# Designing a minibinder for a bacterial VOC domain-containing protein

The binder covered an exposed β-strand edge and the neighbouring strands and loops of its target, a bacterial VOC domain-containing protein. This surface offered backbone groups for strand pairing, along with hydrophobic patches and a few acidic side chains. All structures and binding outcomes here were computed, and none was measured in an experiment.

Target sequence: MDNLRVVFQTDRYDESVAFYSGVLGLDIADSWGEDGCRGCLFAWAGTLVEFFEGDWVESGTQLAMEVIDADAEHARLVAAGADPQDPADMPWGHRSVFIIDPHGNELNFFQILPKSPDS

Starting binder, 63 residues: MEIFRMYIPSRVRLKSGRIVNALIIVYFDENDEILDIEVYDENGEELDPDDVQVYGNGVKISR

Here is the predicted structure of the unmutated complex.
């Protein structure tokens, strides 16, 4: 069975947990450890997103998640107390909602728009 | 069955020891079950997902 885990070593553990659980609404699948070495896993679609306490290490990792309705997703994020960017149509055929996590990582919730036929 | 996508650009370490900028594409269904994982380097060349390892903050794939 395929497993994919996105791993963040973070010096902002409590902020990360609050954002991913409270703002994004993800379920915590597991947690472990004590102060200074805590970790947790969030379930996100078929993947896991891991945070563990430590020095921040830049990897350039970004996350873009397909959603059925970008406008509905924007409304959910606003209702959760976030300040996402207004939904916008991208040149590559996505309607995207961007939001920034506590580390400045850009998250992209995108709806794939119907393509016009082109002969 | 509906198929959905998650895109994860990230630096990754390969089993060879190379560190590359990669795009990971996860395909999943409406039940949040992974159907496939594809990995491409920055030139668009396909990489073997079984070769991808964690690099600091990063992505780990197990099959």
């Amino acid at each position: 069975m395929d497993n994919l885990r996105v791993v963040f070593q973070t010096d902002r553990y409590d902020e990360s947990v609050a954002f991913y659980s409270g703002v994004l609404g993800l379920d915590i699948a597991d947690s472990w450890g004590e102060d200074g070495c805590r970790g947790c896993l969030f379930a996100w679609a078929g993947t896991l997103v891991e945070f563990f306490e430590g020095d921040w290490v830049e990897s350039g990792t970004q996350l873009a998640m397909e959603v059925i309705d970008a406008d509905a997703e924007h409304a959910r994020l606003v209702a959760a107390g976030a300040d996402p960017q207004d939904p916008a149509d991208m040149p590559w055929g996505h309607r995207s909602v961007f939001i920034i996590d506590p580390h400045g990582n850009e998250l992209n919730f995108f709806q794939i728009l119907p393509k016009s036929p082109d002969s | 069955m509906e198929i959905f996508r998650m895109y994860i650009p990230s630096r990754v370490r390969l089993k060879s020891g190379r560190i590359v900028n990669a795009l990971i594409i996860v395909y999943f269904d409406e039940n949040d079950e992974i159907l496939d994982i594809e990995v491409y380097d920055e030139n668009g060349e396909e990489l073997d997902p079984d070769d991808v390892q964690v690099y600091g903050n990063g992505v780990k794939i197990s099959r």

In the starting model, the binder's first strand paired with target Q62, A64 and E66. Its other strands and loops covered target L4 and the turn from W44 to T47, while its tail followed the target's N-terminal strand. Each variant was built on the baseline, meaning the best design up to that point, and compared with it. Edits always refer to the binder.

## F4D + I37V

Carrying F4D + I37V, the binder was predicted to attach far less firmly, and the baseline was kept. F4, on the first strand, had rested against target E66 and I68. Aspartate gave up that packing and put a negative charge near E66. On the third strand, V37 still reached target L4 and added D2. Repulsion and lost packing at position 4 seemed the likelier cause, though neither edit was tried alone.

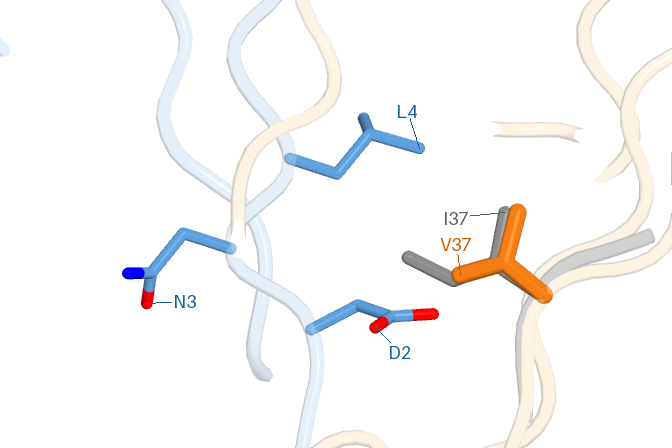
I37V near target D2, N3 and L4, with the old side chain in gray, the new in orange and target residues in blue. Here and below, any dashes link polar atoms that lie close in one sampled model; some don't hold up in repeat predictions, and the text doesn't count them.

## S10T + K60Y

The computed binding outlook for S10T + K60Y was positive, and both edits entered the baseline. On the first strand, threonine preserved serine's hydrogen bond and packing with target T61. In the tail, tyrosine kept lysine's backbone bond to target R5 and added contact with V7. Covering that valine with a ring may have helped, as may threonine's preference for strands, but their contributions could not be separated.

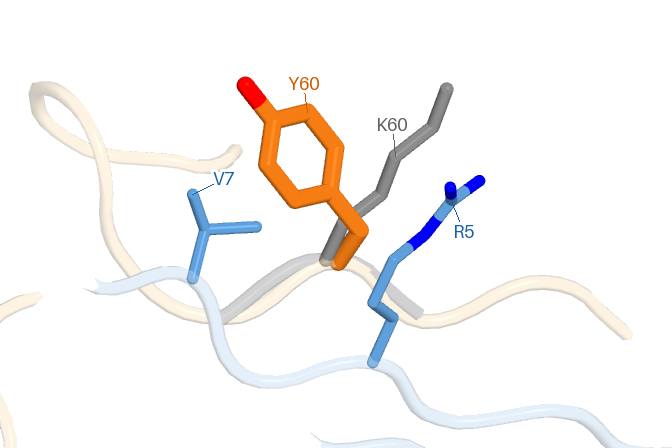
K60Y beside target R5 and V7.

## P9Y + G56P

When it came to P9Y + G56P, predicted binding got better, and both edits were carried forward. Y9 retained proline's backbone bond and packing with target Q62, while P56, in a loop, only grazed target V7. Binder Y7 gained packing on target A64, and binder M6 lost L63. These small shifts explained little. Proline lacks a backbone NH and fits strands poorly, so replacing it at position 9 may have steadied the pairing strand.

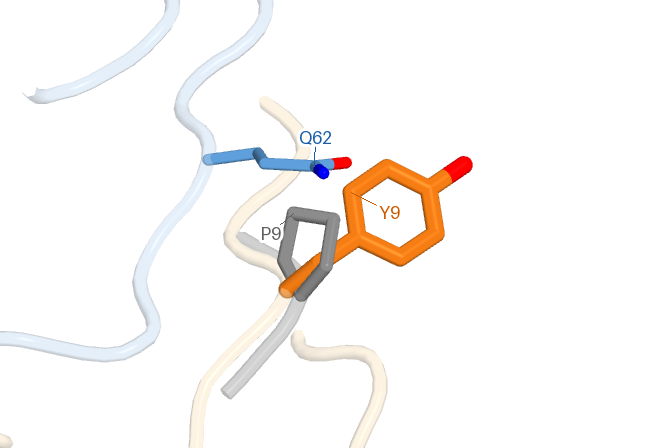
P9Y beside target Q62.

## Y7S + I34V

With Y7S + I34V, the modelled association seemed to deteriorate, so neither edit was kept. Y7, midway along the first strand, had lain across target A64 and F110. Serine maintained the backbone bond to A64 but lost the packing on both, and binder R5 lost target I112. In its loop, V34 touched target G46 as isoleucine had. Uncovering the hydrophobic patch was the more plausible cost.

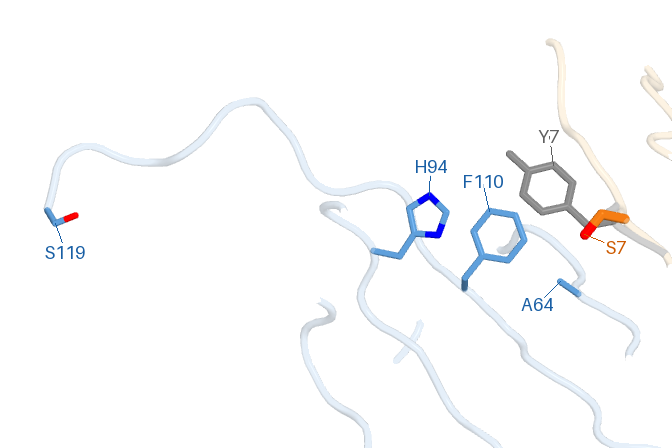
Y7S with target A64, H94, F110 and S119.

## F4L + P56K

The F4L + P56K variant was predicted to bind about equally well, leaving the baseline unchanged. Leucine took over phenylalanine's packing on target E66 and I68, while K56 found no lasting partner. Minor contacts came and went elsewhere. Set against the aspartate variant, this suggested that position 4 suited a hydrophobic side chain, which did not have to be aromatic.

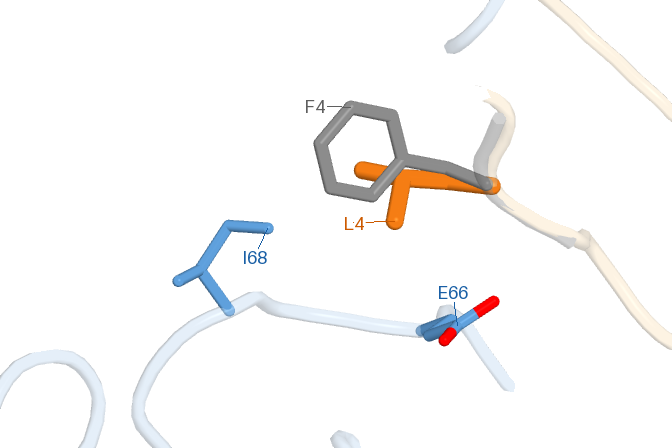
F4L beside target E66 and I68.

## M6W + N57I

The M6W + N57I variant's predicted affinity was lower than the baseline's, and it was dropped. On the first strand, M6 had nestled against target W44 and M65; tryptophan touched these plus T47 and L63. In the loop, I57 kept target V57 and exchanged F8 for Q9. The longer contact list did not explain the decline. A rigid indole may have fitted less comfortably than flexible methionine, although N57I could also have contributed.

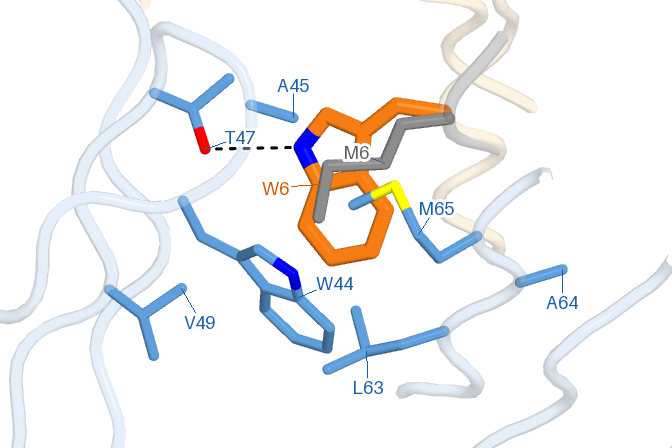
M6W among target W44, A45, T47, V49, L63, A64 and M65.

## P56D + N57L

Carrying P56D + N57L, the binder was expected to attach about as firmly as before, and the baseline stood. Neither new loop residue held a steady contact, so asparagine's packing on target F8 and V57 was gone. That loss had no evident cost, which suggested that this loop contributed little.

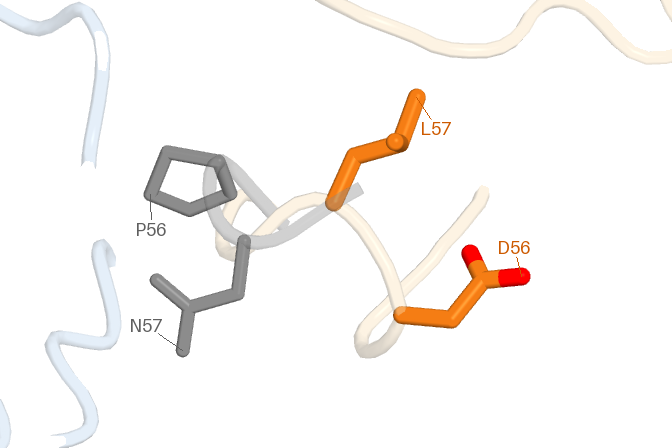
P56D + N57L, with the old binder laid onto the new pose and no target residue close enough to draw.

## I37G + R63K

For I37G + R63K, the computed binding outlook was negative, and the edits were discarded. Glycine removed the side chain that had covered target L4 and merely brushed target M1. At the tail's end, R63 no longer had a stable partner in the baseline, and lysine only skimmed target D2 and N3. Lost hydrophobic cover, or a third strand loosened by glycine, seemed the likelier explanation.

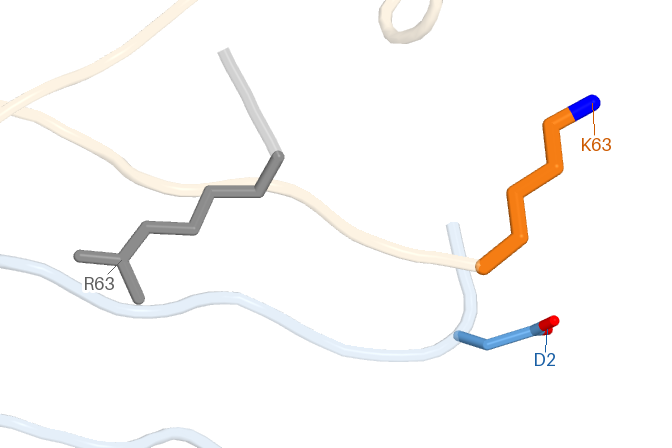
R63K near target D2, with the old binder laid onto the new pose.

## P56R + N57W

As for P56R + N57W, predicted binding stayed about where it was, as did the baseline. R56 made no persistent contact, and W57 kept target V57 while losing F8. Binder Y60 gained a hydrogen bond to target R5. The loop apparently had room for large side chains but drew no net benefit from them.

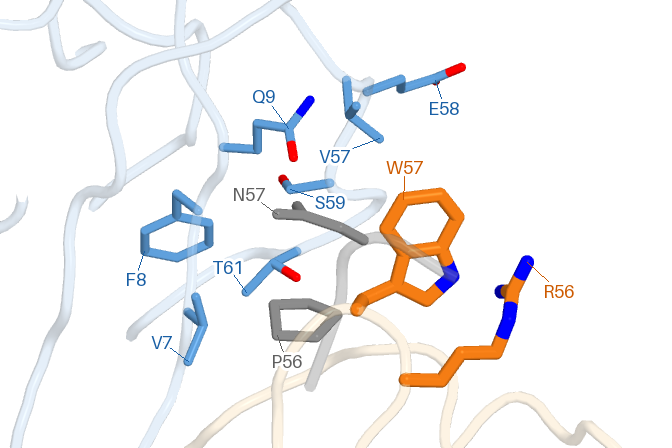
P56R + N57W near target V7, F8, Q9, V57, E58, S59 and T61.

## Y7V + V26L

With Y7V + V26L, the association seemed to weaken in the prediction, and the baseline was retained. Valine kept the backbone bond to target A64 but lost tyrosine's packing on A64 and F110. On the second strand, L26 held target T47 and added G46. Valine is hydrophobic and favors strands, so the result hinted that position 7 also needed reach.

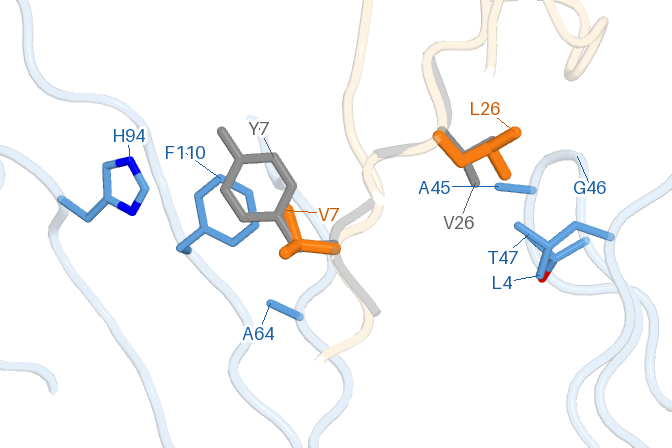
Y7V + V26L with target L4, A45, G46, T47, A64, H94 and F110.

## R5K + Y7W

The R5K + Y7W variant probably bound worse, according to the model, and was set aside. Lysine preserved the backbone bonds to target E66 but lost arginine's salt bridge to it and the packing on I112. Tryptophan leaned on target H94 instead of A64 and F110. Conserving charge and aromatic character had not conserved the contacts, and either loss could have explained the result.

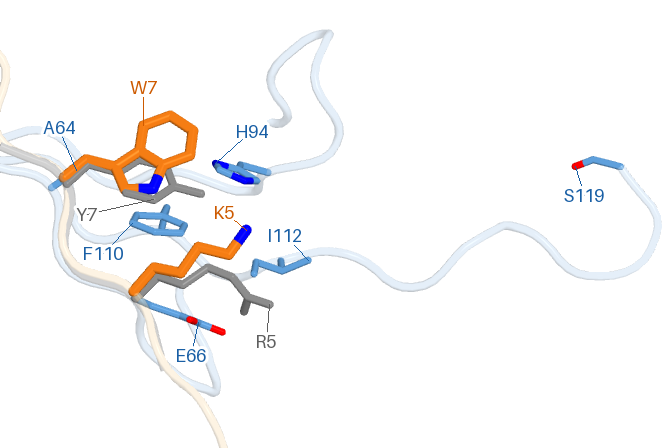
R5K + Y7W with target A64, E66, H94, F110, I112 and S119.

## D32E + N57R

The D32E + N57R variant's computed affinity seemingly matched the baseline's, and it was not adopted. In the loop facing target A45 and G46, glutamate kept aspartate's contacts and added a hydrogen bond to the A45 backbone. R57 traded target F8 and V57 for packing and hydrogen bonds with V7 and Q9. The new bonds may have gained little because they replaced similar bonds to water.

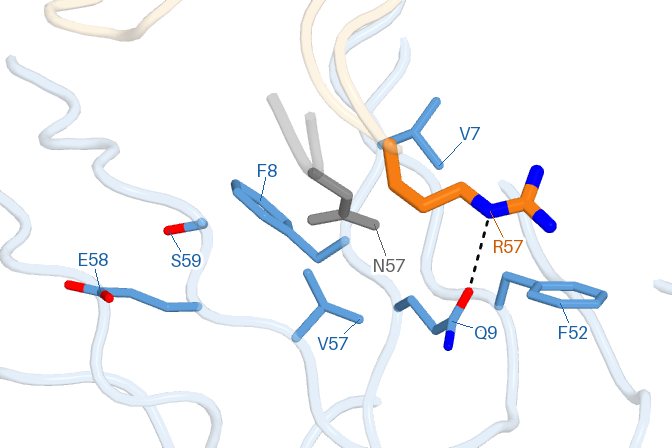
N57R near target V7, F8, Q9, F52, V57, E58 and S59.

## Y7T + R11Y

Carrying Y7T + R11Y, the binder was predicted to hold the target less firmly, so the baseline remained. Threonine kept the backbone bond to target A64 but lost the packing on A64 and F110. Binder R5 also lost its salt bridge to target E66 and its contact with I112. Position 11, further along the strand, only skimmed the target around S59 with either residue, which pointed again to the missing Y7 ring.

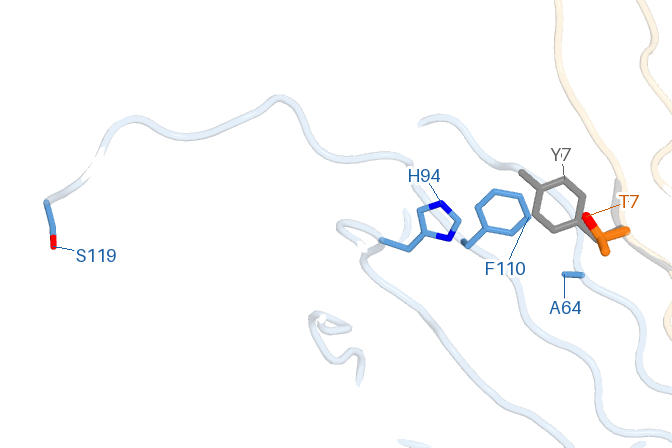
Y7T with target A64, H94, F110 and S119.

## F28L + R63D

The predicted binding outlook for F28L + R63D was unfavorable, and neither edit was taken up. From the second strand, F28 had spanned target A45 and M65, whereas leucine reached only A45. D63 brought a negative charge close to target D2. Reduced hydrophobic cover and charge repulsion were both plausible causes.

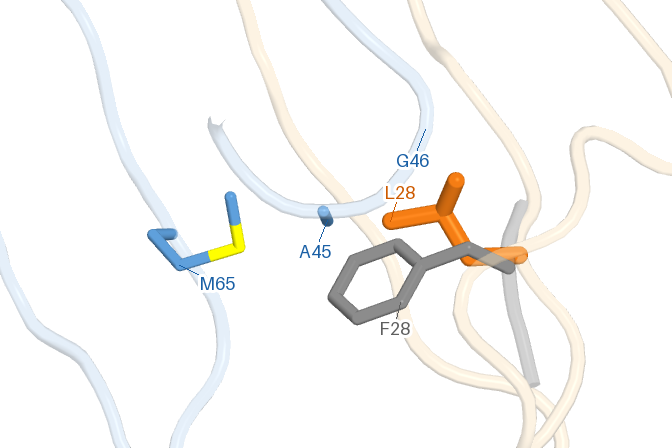
F28L with target A45, G46 and M65.

## N43D + P56Q

When it came to N43D + P56Q, modelled binding was essentially unchanged, and the baseline stayed. Loop position 43 made no steady target contact as either residue, and glutamine gave up only proline's glancing touch on target V7. Both sites appeared too peripheral for these edits to matter.

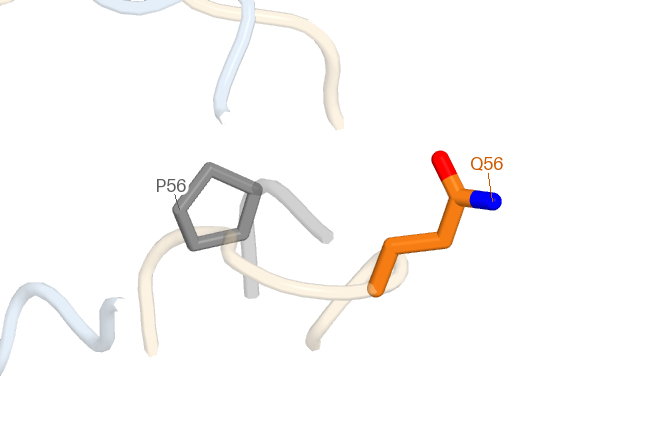
P56Q, with the old binder laid onto the new pose and no target residue near enough to draw.

## I3D + R63M

With I3D + R63M, the computed association seemed to hold, and the baseline was not replaced. Position 3, just before the first strand, hardly touched target E66 as either residue, and M63 only brushed target M1 and D2. Binder M1 gained packing on target E66, V67 and I68, while binder V26 lost T47. Aspartate was tolerated here, perhaps because it lay further from the interface than at position 4.

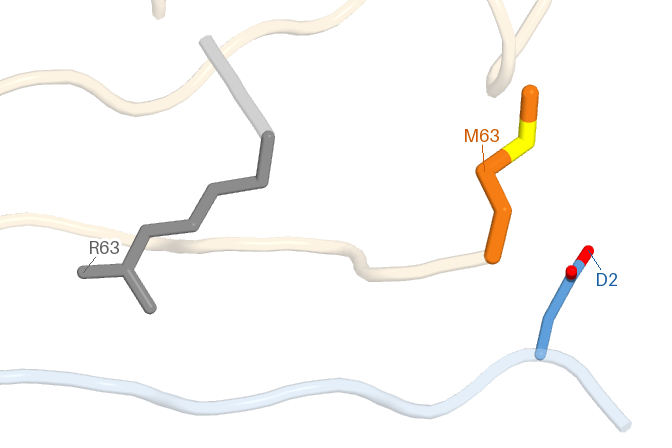
R63M near target D2, with the old binder laid onto the new pose.

## D32W + P56V

The D32W + P56V variant was expected to bind about as well as the baseline, and was not carried forward. Tryptophan kept aspartate's packing on target A45 and backbone bond to G46, while V56 touched target V57. Binder F28 gained target G46 and T47 as binder V26 lost T47. Position 32 seemed to act largely through its backbone, which would explain its tolerance of such different side chains.

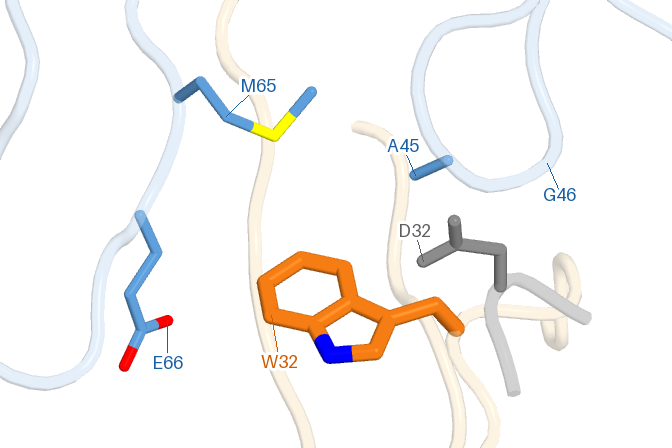
D32W with target A45, G46, M65 and E66.

## What the target wanted from a binder

The best design combined P9Y + S10T + G56P + K60Y and was predicted to bind better than the start. Its interface was modelled with confidence, although residues 58 to 63, including Y60, showed no steady target contacts in that model.

Final binder: MEIFRMYIYTRVRLKSGRIVNALIIVYFDENDEILDIEVYDENGEELDPDDVQVYPNGVYISR

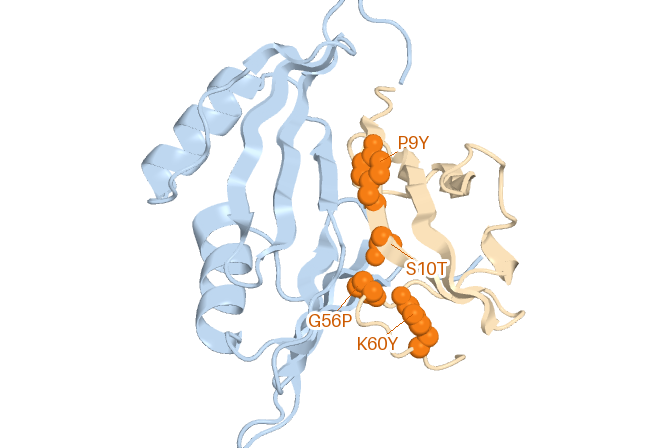
The final complex, with the target in pale blue, the binder in pale orange and side chains that differ from the start as orange spheres.

Because edits came in pairs, preferences at single positions remained inferences. The predictions favored a first strand paired with target Q62, A64 and E66. Along it, they favored phenylalanine or leucine at position 4 over target I68, arginine at 5 for E66 and I112, and methionine at 6 against W44 and M65. Tyrosine at 7 had the most consistent support, since every variant replacing it lost target F110 and was predicted to bind worse. Binder I8 covered target L4, V6 and L63 but was never edited. The preferred design continued with Y9 at target Q62 and T10 hydrogen-bonded to T61.

Beside that strand, the predictions favored hydrophobic cover from binder F28 on target A45 and M65, and from I37 on L4. Positions 32, 56 and 57 accepted varied side chains without a predicted gain. The changes to avoid, by these predictions, were replacing Y7, shrinking F28, stripping I37 to glycine, enlarging M6 to tryptophan, and placing acidic side chains directly against target E66 or D2.